# Shaping an antibody Fv against replication factor A protein 3

An aspartate on a loop, its negative charge set beside a largely nonpolar helix face, was the most distinctive residue of this site on replication factor A protein 3 from Dothideomycetidae. Every structure and binding outcome described here was predicted by computation, not measured.

Target sequence: MSEATPRITAPYLEQFSHRTVRILGKVRQIRGEMATIEAGGKIDLHLNKDCHLQNNHAFEFIGKVQQDLSVRVLASTDLGPEGSIDFNAIEAVVDATHRYHEIFYAKDE

Starting Fv: VH: EVQLVQSGAEVKKPGSSVKVSCKASGGIFGSYRISWVRQAPGQGLEWMGGIIPLPDSTNYAQKFQGRVTITADESTSTAYMELSSLRSEDTAVYYCARSDILDLLSLNGLDSWGQGTLVTVSS VL: NFMLTQPHSVSESPGKTVTISCTRSSGSIGDAFVYWYQQRPGSAPTTVIYRYDKRPSGVPDRFSGSIDSSSNSASLTISGLKTEDEADYYCQSYDSSLSTFVFGGGTKLTVL

Residues are numbered sequentially along each chain, and those of the antibody are marked heavy or light. In the starting model the aspartate, target D86, formed a salt bridge with heavy R33 and a hydrogen bond with light Y94. CDR-H2 and CDR-H3 lay against the helix bearing target A89, I90, A92 and V93, while heavy L104 reached the neighboring strands.

## Trial 1. Light Y94->R and light S99->D

Together, the CDR-L3 mutations light Y94->R and light S99->D left predicted binding about the same. The arginine replaced the tyrosine's hydrogen bond to target D86 with a salt bridge and also bonded to the backbone of target G83. However, the new aspartate put a like charge near target D86, and light D31 lost its backbone hydrogen bond with target S84. Gains and losses may have canceled, and neither mutation was kept.

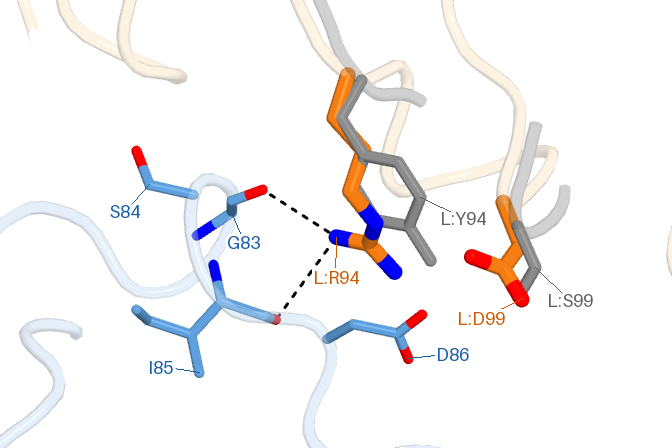
Light Y94->R and light S99->D near target G83, S84 and D86, with old side chains gray, new ones orange and target residues blue. Only one of the repeated predictions is pictured each time, with dashes for its possible hydrogen bonds; the text follows the consensus of the predictions, so the two can differ.

## Trial 2. Heavy L105->Y

Heavy L105->Y, in CDR-H3, made no clear difference to predicted binding. The leucine had only grazed target L79, whereas the larger tyrosine rested against it. The added contact apparently counted for little, and the starting design remained the current lead.

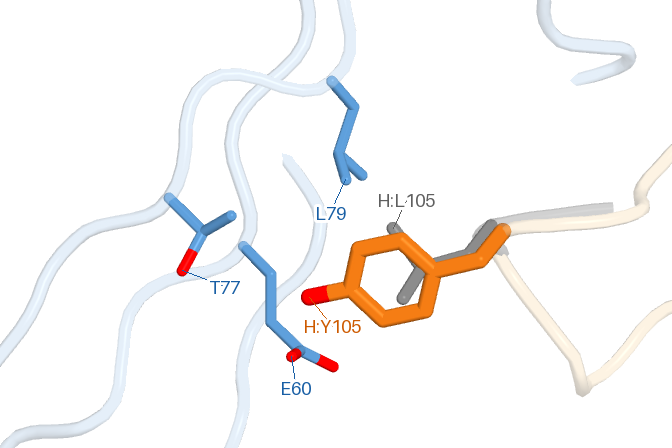
Heavy L105->Y beside target E60, T77 and L79.

## Trial 3. Heavy L104->Q and light F33->G

Combining heavy L104->Q in CDR-H3 with light F33->G in CDR-L1 was predicted to weaken binding. The leucine had contacted target L24, E60, L79 and I90, and the phenylalanine had lain against target S84. The variant could not be placed reliably, so its contacts were unknown. A polar amide may have suited the mostly nonpolar patch poorly, and glycine may have loosened its loop, but the effects could not be separated. Both mutations were dropped.

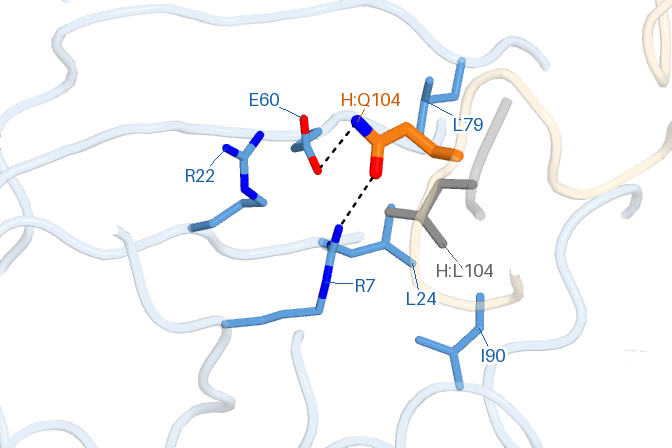
Heavy L104->Q among target L24, E60, L79 and I90.

## Trial 4. Heavy I28->Y and heavy I101->D

With heavy I28->Y in CDR-H1 and heavy I101->D in CDR-H3, the Fv was less likely to bind, by the model. Heavy I28 had touched target F104, and heavy I101 had covered target A89, I90 and V93. No dependable complex emerged, and the pair was discarded. Burying a charge against the nonpolar helix was a plausible cost, though the tyrosine may also have contributed.

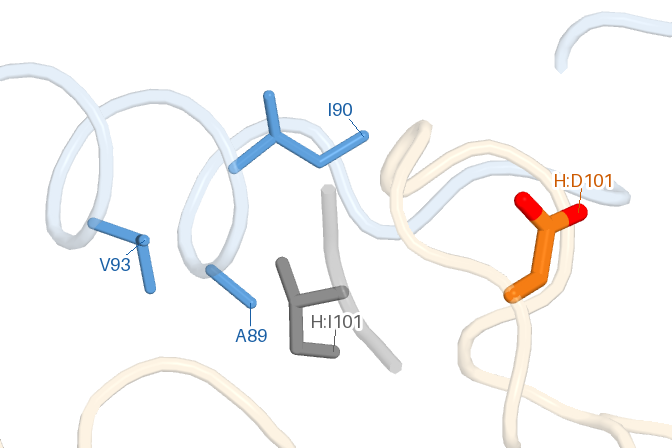
Heavy I101->D, laid onto the earlier design's pose, facing target A89, I90 and V93.

## Trial 5. Heavy I101->F

The single mutation heavy I101->F was predicted to diminish binding. Again the model found no trustworthy placement, and isoleucine stayed. Because phenylalanine is also hydrophobic, the result suggested that shape mattered: a broad, rigid ring may not have fitted where isoleucine met the helix.

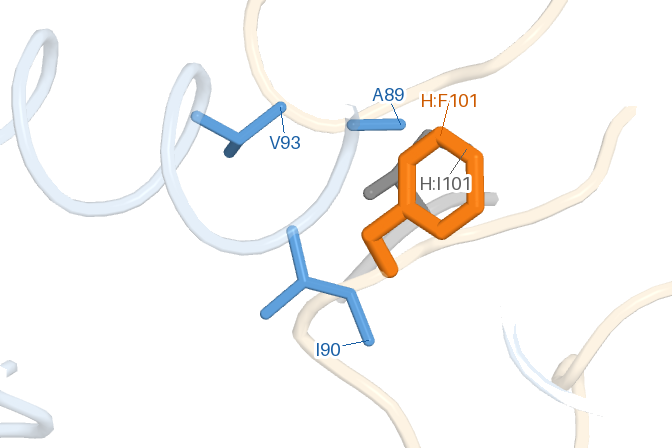
Heavy I101->F with target A89, I90 and V93.

## Trial 6. Heavy L107->H

Heavy L107->H, in CDR-H3, was predicted to strengthen binding. Leucine had contacted only target I85; histidine lay against target I85, D86 and I90 and hydrogen-bonded to the backbone of target D86. A ring that offers both a flat surface and a polar nitrogen probably suited this mix of nonpolar side chains and available backbone. Although light D31 lost its bond with target S84, the variant became the current lead.

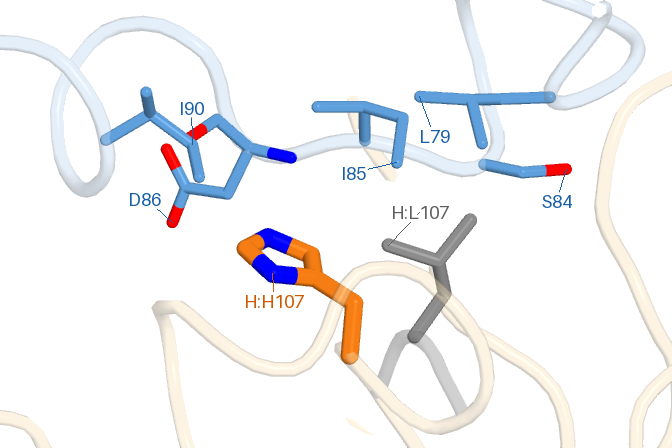
Heavy L107->H beside target I85, D86 and I90.

## Trial 7. Heavy L54->I

Predicted binding held steady after heavy L54->I in CDR-H2. In the current lead, the leucine touched target Y100 and F104. Isoleucine kept both and added target I103, while heavy I28 lost contact with target F104. This apparently even exchange was not carried forward.

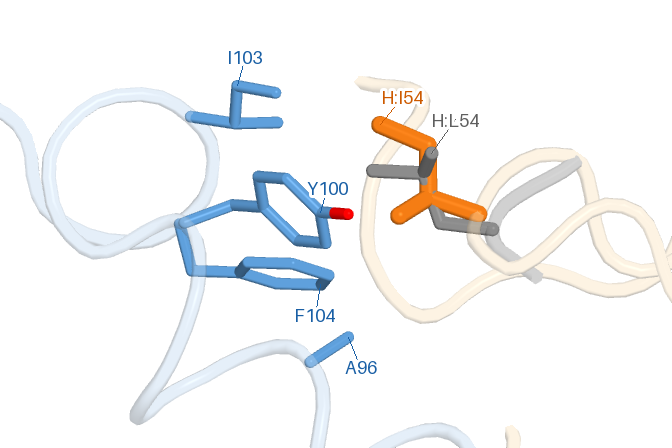
Heavy L54->I near target Y100, I103 and F104.

## Trial 8. Heavy H107->P

The variant carrying heavy H107->P was predicted to bind far worse. Proline merely brushed target S84 and I85, giving up the histidine's packing and its hydrogen bond. Proline cannot donate such a bond and may also have distorted the loop. Elsewhere, heavy L105 gained contact with target L79 and heavy I28 left target F104. Histidine was retained.

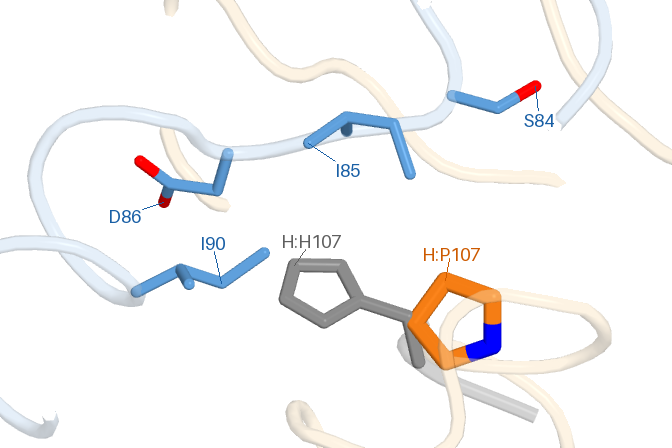
Heavy H107->P beside target S84, I85, D86 and I90.

## Trial 9. Light F33->R

Light F33->R was predicted to boost binding. In the current lead, phenylalanine had spread across target L79, G80, P81 and S84, with a backbone hydrogen bond to the serine. Arginine kept only the packing against target S84. Heavy I28 and heavy L54 also lost target F104, and heavy I101 lost target I90. These contacts did not explain the improvement, but the variant became the current lead.

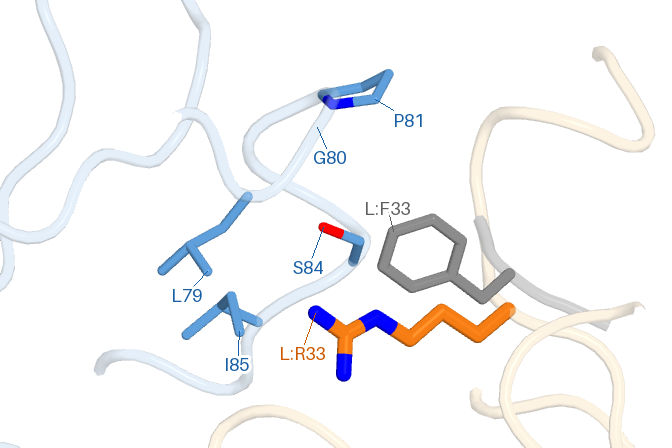
Light F33->R near target L79, G80, P81 and S84.

## Trial 10. Heavy P55->I

Heavy P55->I, in CDR-H2, had little effect on predicted binding. Isoleucine met target A92 and V93 just as proline had, while heavy L54 gained target V93 and heavy I52 lost target A89. Either modest nonpolar side chain seemed acceptable on this helix face, and proline stayed.

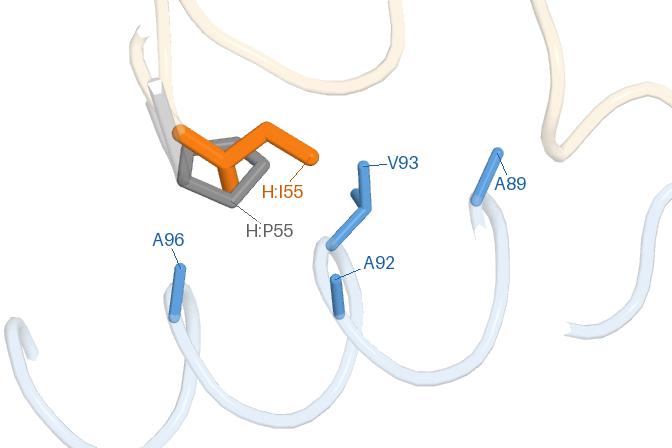
Heavy P55->I facing target A89, A92, V93 and A96.

## Trial 11. Heavy L104->I

By the model, heavy L104->I left the Fv about as likely to bind. Isoleucine preserved the contacts with target L24, E60 and L79 and added target I85, and heavy I101 regained target I90. The patch appeared to accept either isomer, so the current lead stood.

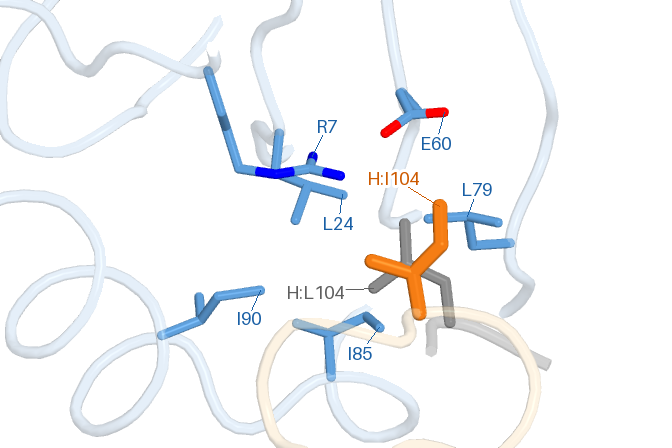
Heavy L104->I among target L24, E60, L79 and I85.

## Trial 12. Heavy S31->I and light Y94->H

Pairing heavy S31->I in CDR-H1 with light Y94->H was predicted to strengthen binding. The serine had scarcely reached target V93, but isoleucine settled against it, as did heavy I52. The histidine largely gave up the tyrosine's hold on target D86, while light S96 gained packing and a hydrogen bond at the backbone of target G83. Better burial of the valine, a resettled CDR-L3, or both could have been responsible. Both mutations entered the current lead.

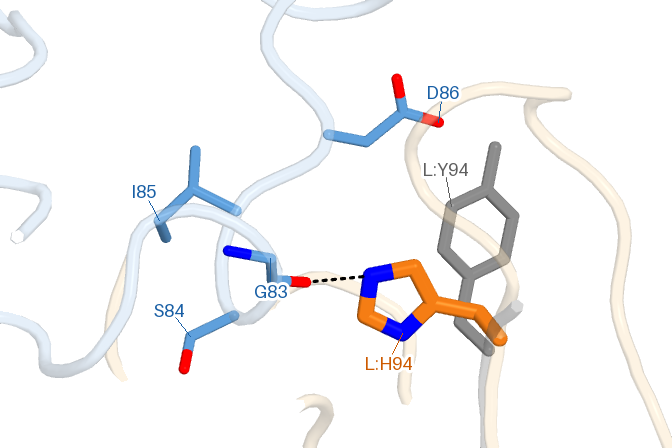
Light Y94->H near target G83, S84, I85 and D86.

## Trial 13. Heavy P55->W

Heavy P55->W was predicted to weaken binding greatly. Proline had rested on target A92, V93 and A96, whereas tryptophan sat a turn along the helix, on target N88, A89 and A92. Light S96 lost its packing against target G83, although heavy L102 reached target I90 and light R33 bonded to the backbone of target L79. The indole was probably too bulky for a spot that had accepted proline and isoleucine, and it was rejected.

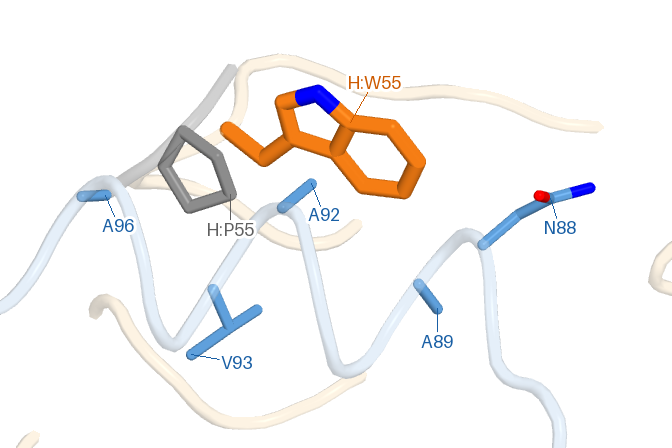
Heavy P55->W along target N88, A89, A92, V93 and A96.

## Trial 14. Heavy L104->F

After heavy L104->F, the Fv was predicted to bind worse. The ring kept the leucine's contacts and added target R7 and I90, while heavy I28, I31 and L54 all reached target F104. The added contacts did not account for the decline, though an aromatic ring may have fitted less comfortably than leucine or isoleucine. Leucine was kept.

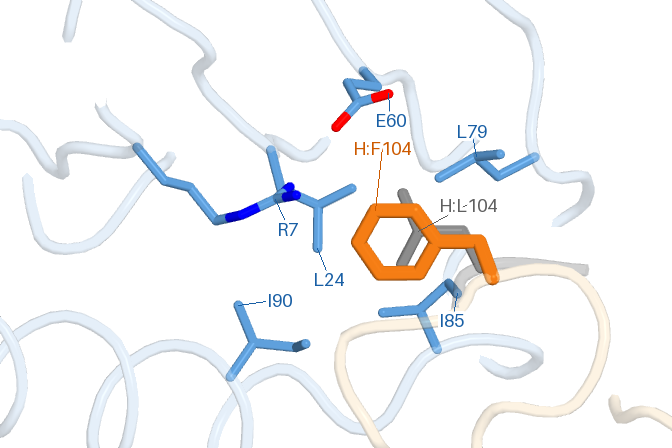
Heavy L104->F among target R7, L24, E60, L79 and I90.

## Trial 15. Heavy L102->I

Heavy L102->I, in CDR-H3, left predicted binding essentially unchanged. Both side chains touched target V93, consistent with their similar size and chemistry, and heavy L54 lost contact with target T97. The mutation was not adopted.

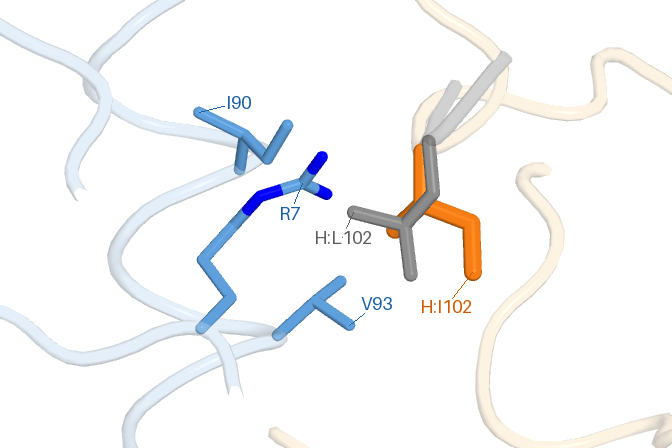
Heavy L102->I near target R7, I90 and V93.

## The resulting design

The best design was the one from trial 12, carrying heavy S31->I, heavy L107->H, light F33->R and light Y94->H. It was predicted to bind far better than the starting Fv, and its interface was modeled with confidence.

Final Fv: VH: EVQLVQSGAEVKKPGSSVKVSCKASGGIFGIYRISWVRQAPGQGLEWMGGIIPLPDSTNYAQKFQGRVTITADESTSTAYMELSSLRSEDTAVYYCARSDILDLLSHNGLDSWGQGTLVTVSS VL: NFMLTQPHSVSESPGKTVTISCTRSSGSIGDARVYWYQQRPGSAPTTVIYRYDKRPSGVPDRFSGSIDSSSNSASLTISGLKTEDEADYYCQSHDSSLSTFVFGGGTKLTVL

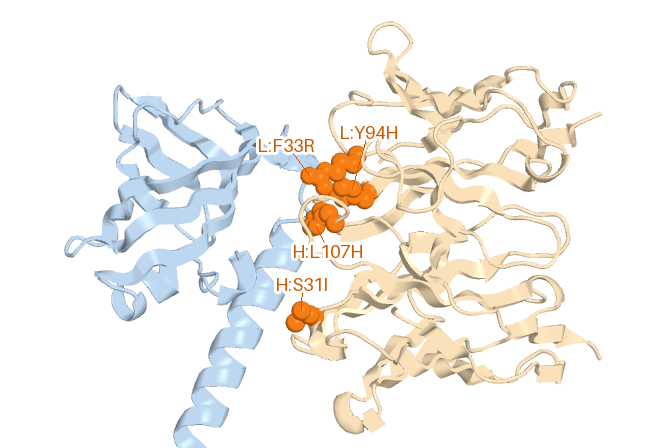
The whole final complex, with the target pale blue, the Fv pale orange and side chains that differ from the start as orange spheres.

## What the target wanted

At the loop around target D86, the predictions favored polar partners. The clearest case was histidine at heavy 107, which combined packing with a hydrogen bond to the target backbone. In the final model, heavy R33 supplied a salt bridge that no trial tested, and light D31, S96, S97 and S99 made hydrogen bonds between target G83 and N88. Arginine was preferred to phenylalanine at light 33 for unclear reasons, while histidine at light 94 and isoleucine at heavy 31 were supported only as a pair.

On the helix and strands, the predictions favored medium-sized aliphatic side chains. Heavy I31, I52, L54, P55, I101 and L102 covered the helix around target V93, and either leucine or isoleucine at heavy 104 met target L24, E60 and L79. The predictions argued against phenylalanine at heavy 101 or 104, tryptophan at heavy 55 and proline at heavy 107. Polar replacements at heavy 101 and 104 also looked unfavorable, though they were tried only alongside other mutations. Across the site, a suitable shape appeared to matter more than additional contacts.